Q: The target is a thiamine-binding protein domain-containing protein: MEASVAIQVLPQFVESTEEVVRIVDEAIAYIQSEFPDAYVGPFETTIQGEYDHCMKVVAEVNRIVVAAGAPEVATYVKIFFAPEKGVLTTEEKITKYHLDEK

The starting antibody Fv, numbered sequentially along each chain, is: VH: QVQLVQSGAEVKKPGSSVKVSCKASGGGSPVYSFSWVRQAPGQGLEWMGWIIALVGKTNYAQKFQGRVIITADESSNTAYMELNSLKSEDTAVYYCAKIMAVGVYSPGGRAAFALGIWGQGTMVTVSS VL: DIVLTQTPLSLPVSLGDQASISCRSSQSLLDSNGNSYLHWYLQKPGQSPKLLIYKVSDRFSGVPDRFSGSGSGTDFTLKISRVEAEDLGVYFCSQTTYNFRTTFGAGTKLELK

How does it sit?

A: Every structure and outcome here is computed, with no binding measurements behind it. Heavy-chain CDR-H3 lies along the target helix carrying D25, A29 and Q32 and reaches the loop around V40. CDR-H1 and CDR-H2 meet the target helix carrying I64 and A67, while heavy-chain K57 forms a salt bridge with target E34. Light-chain F100 rests beside target Q32. This design is the first template, and any mutant that improves on the template replaces it.

Q: Heavy-chain L54, in CDR-H2, lies against target R63 and I64. Does L54->V reduce binding?

A: No, predicted binding increases greatly, and this mutant becomes the template. V54 keeps both contacts and adds target A67, while heavy-chain V55 gains target I64. The shorter, branched side chain probably lets the loop fit the helix more closely.

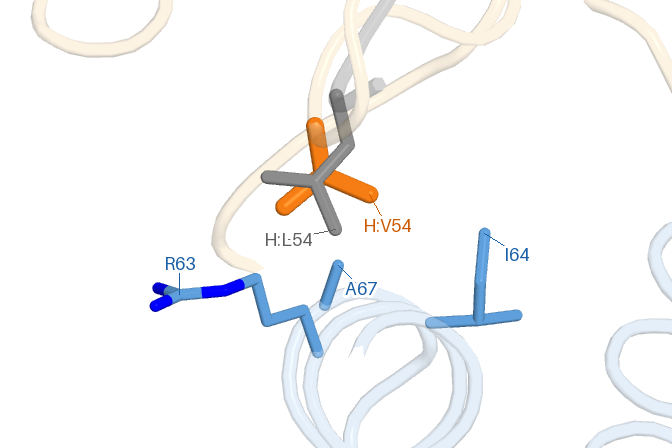
Heavy-chain L54->V is shown with the old side chain gray, the new one orange, and target R63, I64 and A67 blue. These views use one predicted model apiece and draw its polar contacts as dashes; some don't hold up in repeat predictions, and the text doesn't count them.

Q: In CDR-H3, heavy-chain G103 grazes target D25 and heavy-chain F113 covers target A29. What happens to binding with G103->D and F113->L?

A: It likely drops sharply. No reliable pose emerges, so there are no contacts to explain why. Aspartate might repel target D25, and leucine might cover A29 less well.

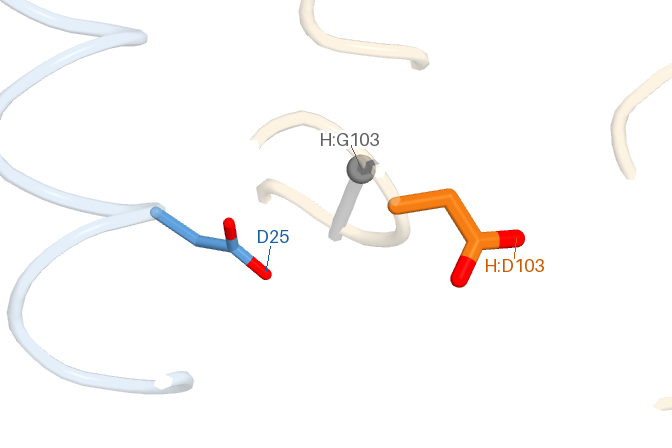
Heavy-chain G103->D is shown with target D25.

Q: Heavy-chain P107, in CDR-H3, meets target G41 and P42. Light-chain F100, in CDR-L3, meets target A29, Q32 and S33. Tell me plainly whether P107->F with F100->Q helps or harms binding.

A: It harms predicted binding badly, leaving the antibody's placement uncertain. Losing proline's rigidity or the light chain's aromatic packing could be responsible.

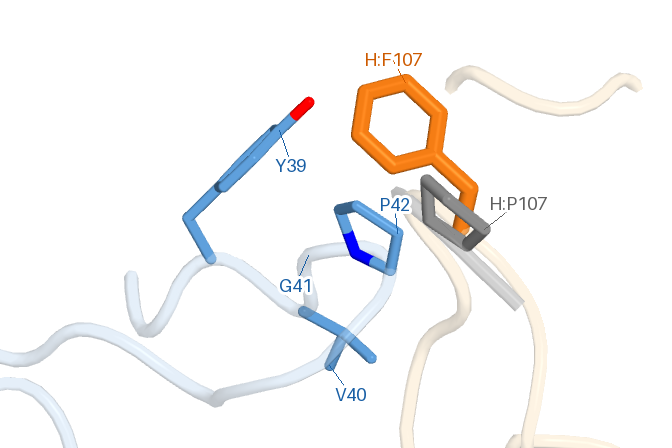
Heavy-chain P107->F is shown with target Y39, V40, G41 and P42.

Q: Heavy-chain P30, in CDR-H1, brushes target A67 and G69. Is P30->Y, paired with light-chain F100->W at the contact with target A29, Q32 and S33, predicted to improve on the template?

A: No, it is a large predicted step backward, without a dependable pose. Both substitutions add bulk, so crowding is plausible at either site.

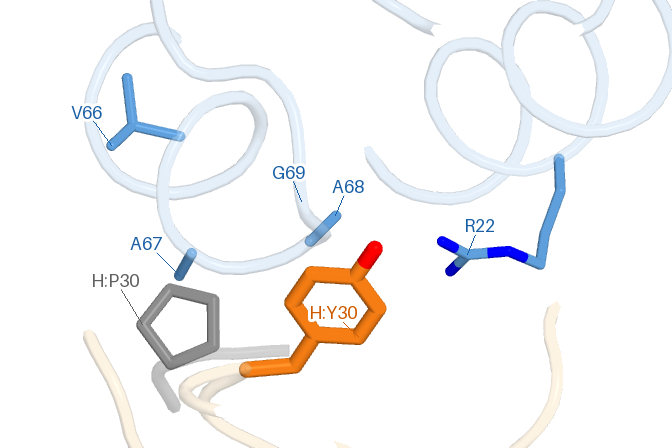
Heavy-chain P30->Y is shown with target R22, V66, A67, A68 and G69.

Q: Heavy-chain A101, in CDR-H3, sits against target D25 and E26. Is A101->F an upgrade?

A: No, a predicted downgrade. F101 retains those neighbors and adds target A29, but heavy-chain R110 stops packing against target Q32. The ring may displace the loop, costing more than the added contact provides.

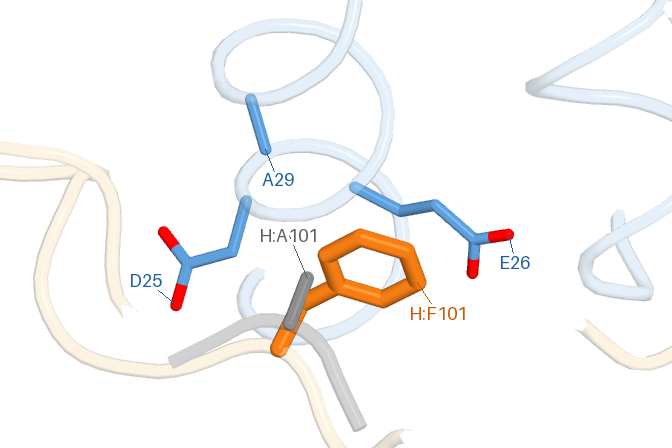
Heavy-chain A101->F is shown with target D25, E26 and A29.

Q: Heavy-chain S29, in CDR-H1, has no consistent target partner. Heavy-chain R110, in CDR-H3, touches target Q32 and hydrogen-bonds to the backbone of target P36. Do S29->Y and R110->M together reduce binding?

A: Yes, predicted binding falls steeply, and the pose is unresolved. Methionine cannot donate arginine's side-chain hydrogen bond, and tyrosine may be too large, but their effects cannot be separated.

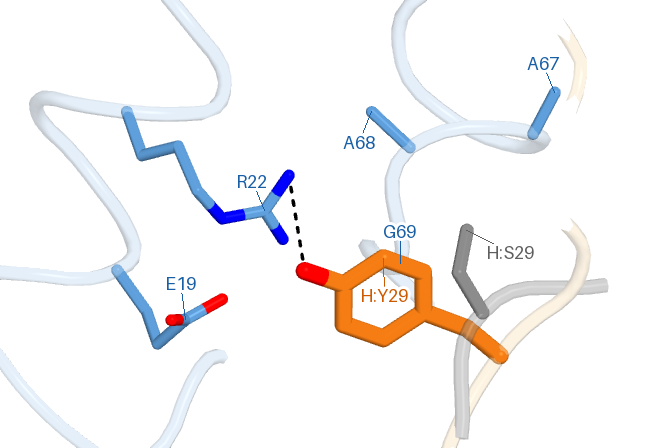
Heavy-chain S29->Y is shown with target E19, R22, A67, A68 and G69.

Q: Heavy-chain I52, in CDR-H2, only skims target Y30, S33 and I64. What happens to binding with I52->F plus heavy-chain P30->N, near target A67 and G69?

A: It likely goes far down. With no trustworthy pose, the cause is unclear, and neither substitution can be blamed individually.

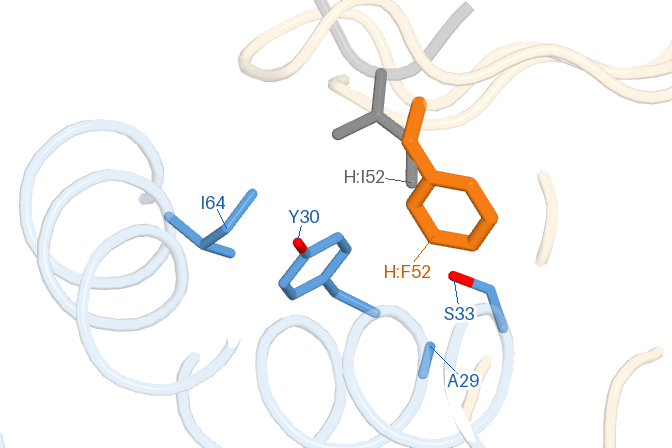
Heavy-chain I52->F is shown with target A29, Y30, S33 and I64.

Q: Heavy-chain A111, in CDR-H3, contacts target I28 and A29, and its backbone hydrogen-bonds to target Q32. Tell me plainly whether A111->P, again with heavy-chain P30->N, helps or harms.

A: It harms predicted binding severely, and no convincing complex results. Proline lacks a backbone NH and restricts loop shape, which could disrupt that hydrogen bond. P30->N may also contribute.

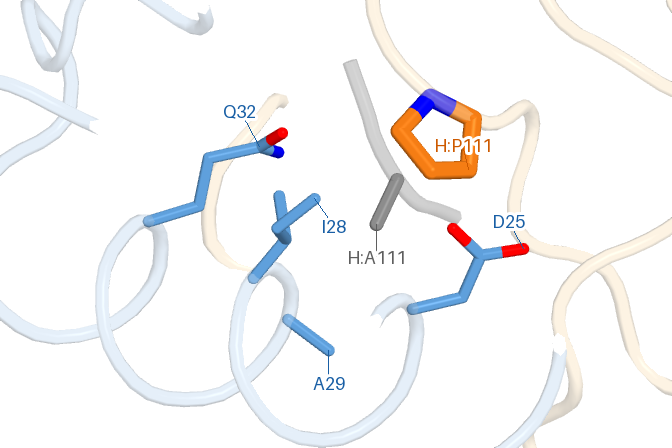
Heavy-chain A111->P is shown with target D25, I28, A29 and Q32.

Q: Heavy-chain V55, in CDR-H2, nestles against target Y30, E60 and I64. Is V55->A, with heavy-chain F113->R over target A29, predicted to be an improvement?

A: No, the prediction is a major step backward, with no settled placement. Shrinking one hydrophobic side chain and replacing another with a charged one may undermine the packing.

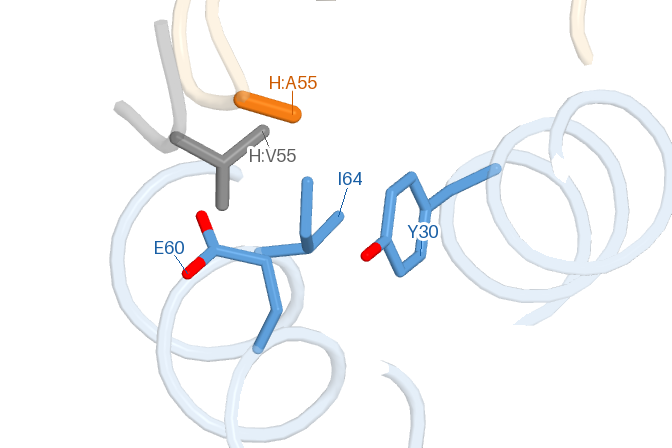
Heavy-chain V55->A is shown with target Y30, E60 and I64.

Q: Heavy-chain K57, in CDR-H2, touches target Y30 and S33 and pairs with E34. Is K57->R, with heavy-chain A101->F beside target D25 and E26, an upgrade?

A: No, a large predicted downgrade. R57 keeps the salt bridge and hydrogen-bonds to target S33's backbone, but loses lysine's packing. F101 trades target D25 for A29. Heavy-chain I52 gains target Y30, while heavy-chain V54 and R110 lose target R63 and Q32, respectively. Since A101->F alone costs less, arginine probably adds to the damage.

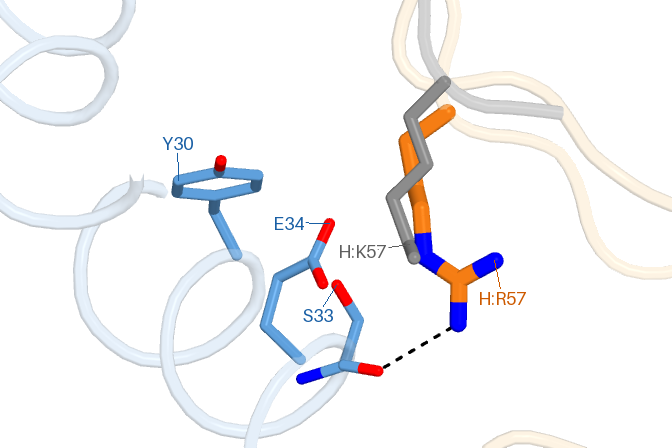
Heavy-chain K57->R is shown with target Y30, S33 and E34.

Q: Heavy-chain Y32, in CDR-H1, makes no lasting target contact, and heavy-chain V104, in CDR-H3, just reaches target D25. Do Y32->V and V104->A reduce binding?

A: No, they increase predicted binding, and both enter the template. V32 packs against target I64, A67 and A68, and A104 against target D25 and I28. The backbones of heavy-chain A104 and Y105 now hydrogen-bond to target D25, and that of heavy-chain A101 to target E26. Heavy-chain V31 and A111 give up target A67 and I28, respectively. Smaller side chains may let the loops settle closer, though each substitution's share is unknown.

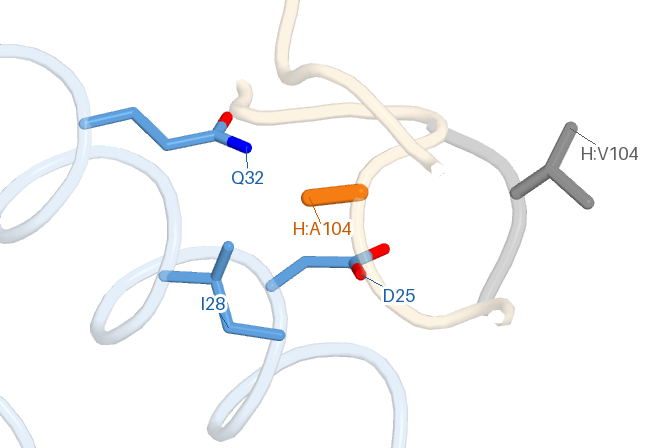
Heavy-chain V104->A is shown with target D25, I28 and Q32, the old binder overlaid on the new pose.

Q: Heavy-chain I52 now rests against target Y30, and heavy-chain S106, in CDR-H3, grazes target V40. What happens to binding with I52->F and S106->Q?

A: It likely goes up, and the template takes both. F52 spans target A29, Y30, S33 and I64, whereas Q106 still only grazes V40. Heavy-chain S29 gains a hydrogen bond to target R22, and the heavy-chain G103 backbone gains one to target D25, although heavy-chain A101's bond and some packing disappear. The ring bridging two helices is a plausible cause, but is not isolated. Its earlier poor showing may reflect P30->N or the older template.

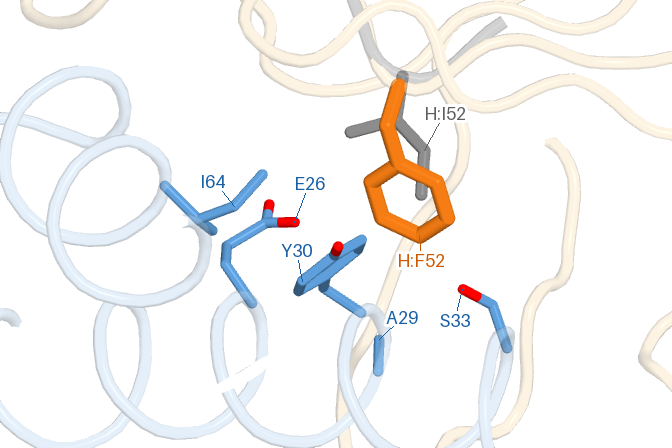
Heavy-chain I52->F is shown with target E26, A29, Y30, S33 and I64.

Q: Heavy-chain K57 contacts target Y30 and pairs with E34, while heavy-chain A104 holds target D25 and I28. Is K57->H with A104->N predicted to improve on the template?

A: No, it is predicted to be a long step backward. H57 hydrogen-bonds to target S33 and E34 but forms no salt bridge. N104 has no stable target contact, and heavy-chain G103 loses its bond to target D25. The missing charge pair, the loosened CDR-H3 or both could explain it.

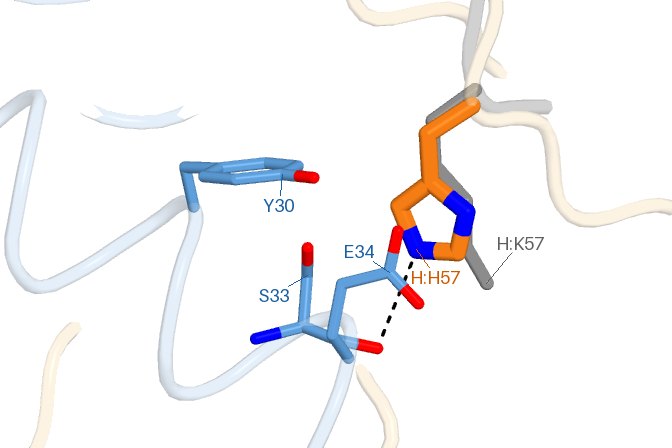
Heavy-chain K57->H is shown with target Y30, S33 and E34.

Q: Heavy-chain P30 now lightly brushes target A67. Is P30->I an upgrade?

A: No, more of a predicted sidegrade, so the template stays. I30 packs against target A67 and makes a backbone-to-backbone hydrogen bond with it. However, heavy-chain S29 loses its bond to target R22, and heavy-chain F52 and V54 lose target I64. The gains and losses seem to cancel.

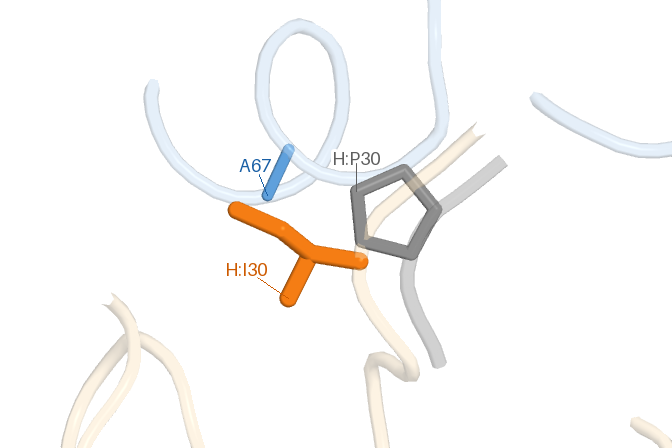
Heavy-chain P30->I is shown with target A67.

Q: Which design is best overall?

A: The one carrying heavy-chain Y32->V, I52->F, L54->V, V104->A and S106->Q. It has a confidently modelled interface and is predicted to bind far better than the start.

Its sequence is: VH: QVQLVQSGAEVKKPGSSVKVSCKASGGGSPVVSFSWVRQAPGQGLEWMGWIFAVVGKTNYAQKFQGRVIITADESSNTAYMELNSLKSEDTAVYYCAKIMAVGAYQPGGRAAFALGIWGQGTMVTVSS VL: DIVLTQTPLSLPVSLGDQASISCRSSQSLLDSNGNSYLHWYLQKPGQSPKLLIYKVSDRFSGVPDRFSGSGSGTDFTLKISRVEAEDLGVYFCSQTTYNFRTTFGAGTKLELK

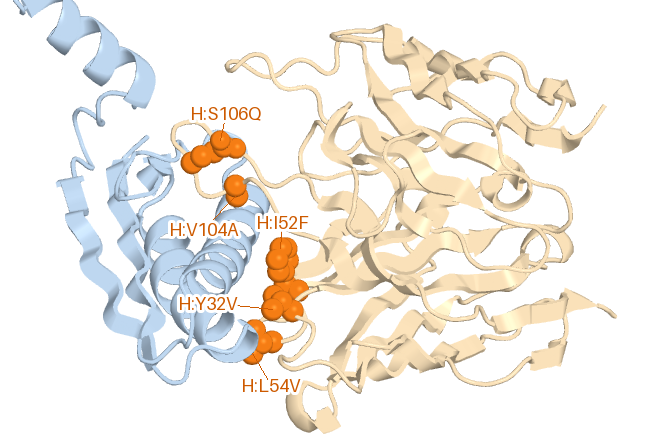
The final complex is shown with the target pale blue, the binder pale orange and the substituted side chains as orange spheres.

Q: What does this target want from a binder?

A: The predictions favor hydrophobic cover across its helices: compact valines at heavy-chain 32, 54 and 55 around target I64, and aromatic rings at heavy-chain 52 and 113 and light-chain 100 around target A29. They favor small residues at heavy-chain 101, 103, 104 and 111, with the CDR-H3 backbone hydrogen-bonding to target D25, Q32 and V40. Lysine is preferred at heavy-chain 57, where it combines packing with a salt bridge to target E34.

They disfavor a bulky ring at heavy-chain 101. More tentatively, because these substitutions come in pairs, they argue against acidic or larger polar residues facing target D25, proline at heavy-chain 111, and replacing heavy-chain K57, heavy-chain F113 or light-chain F100.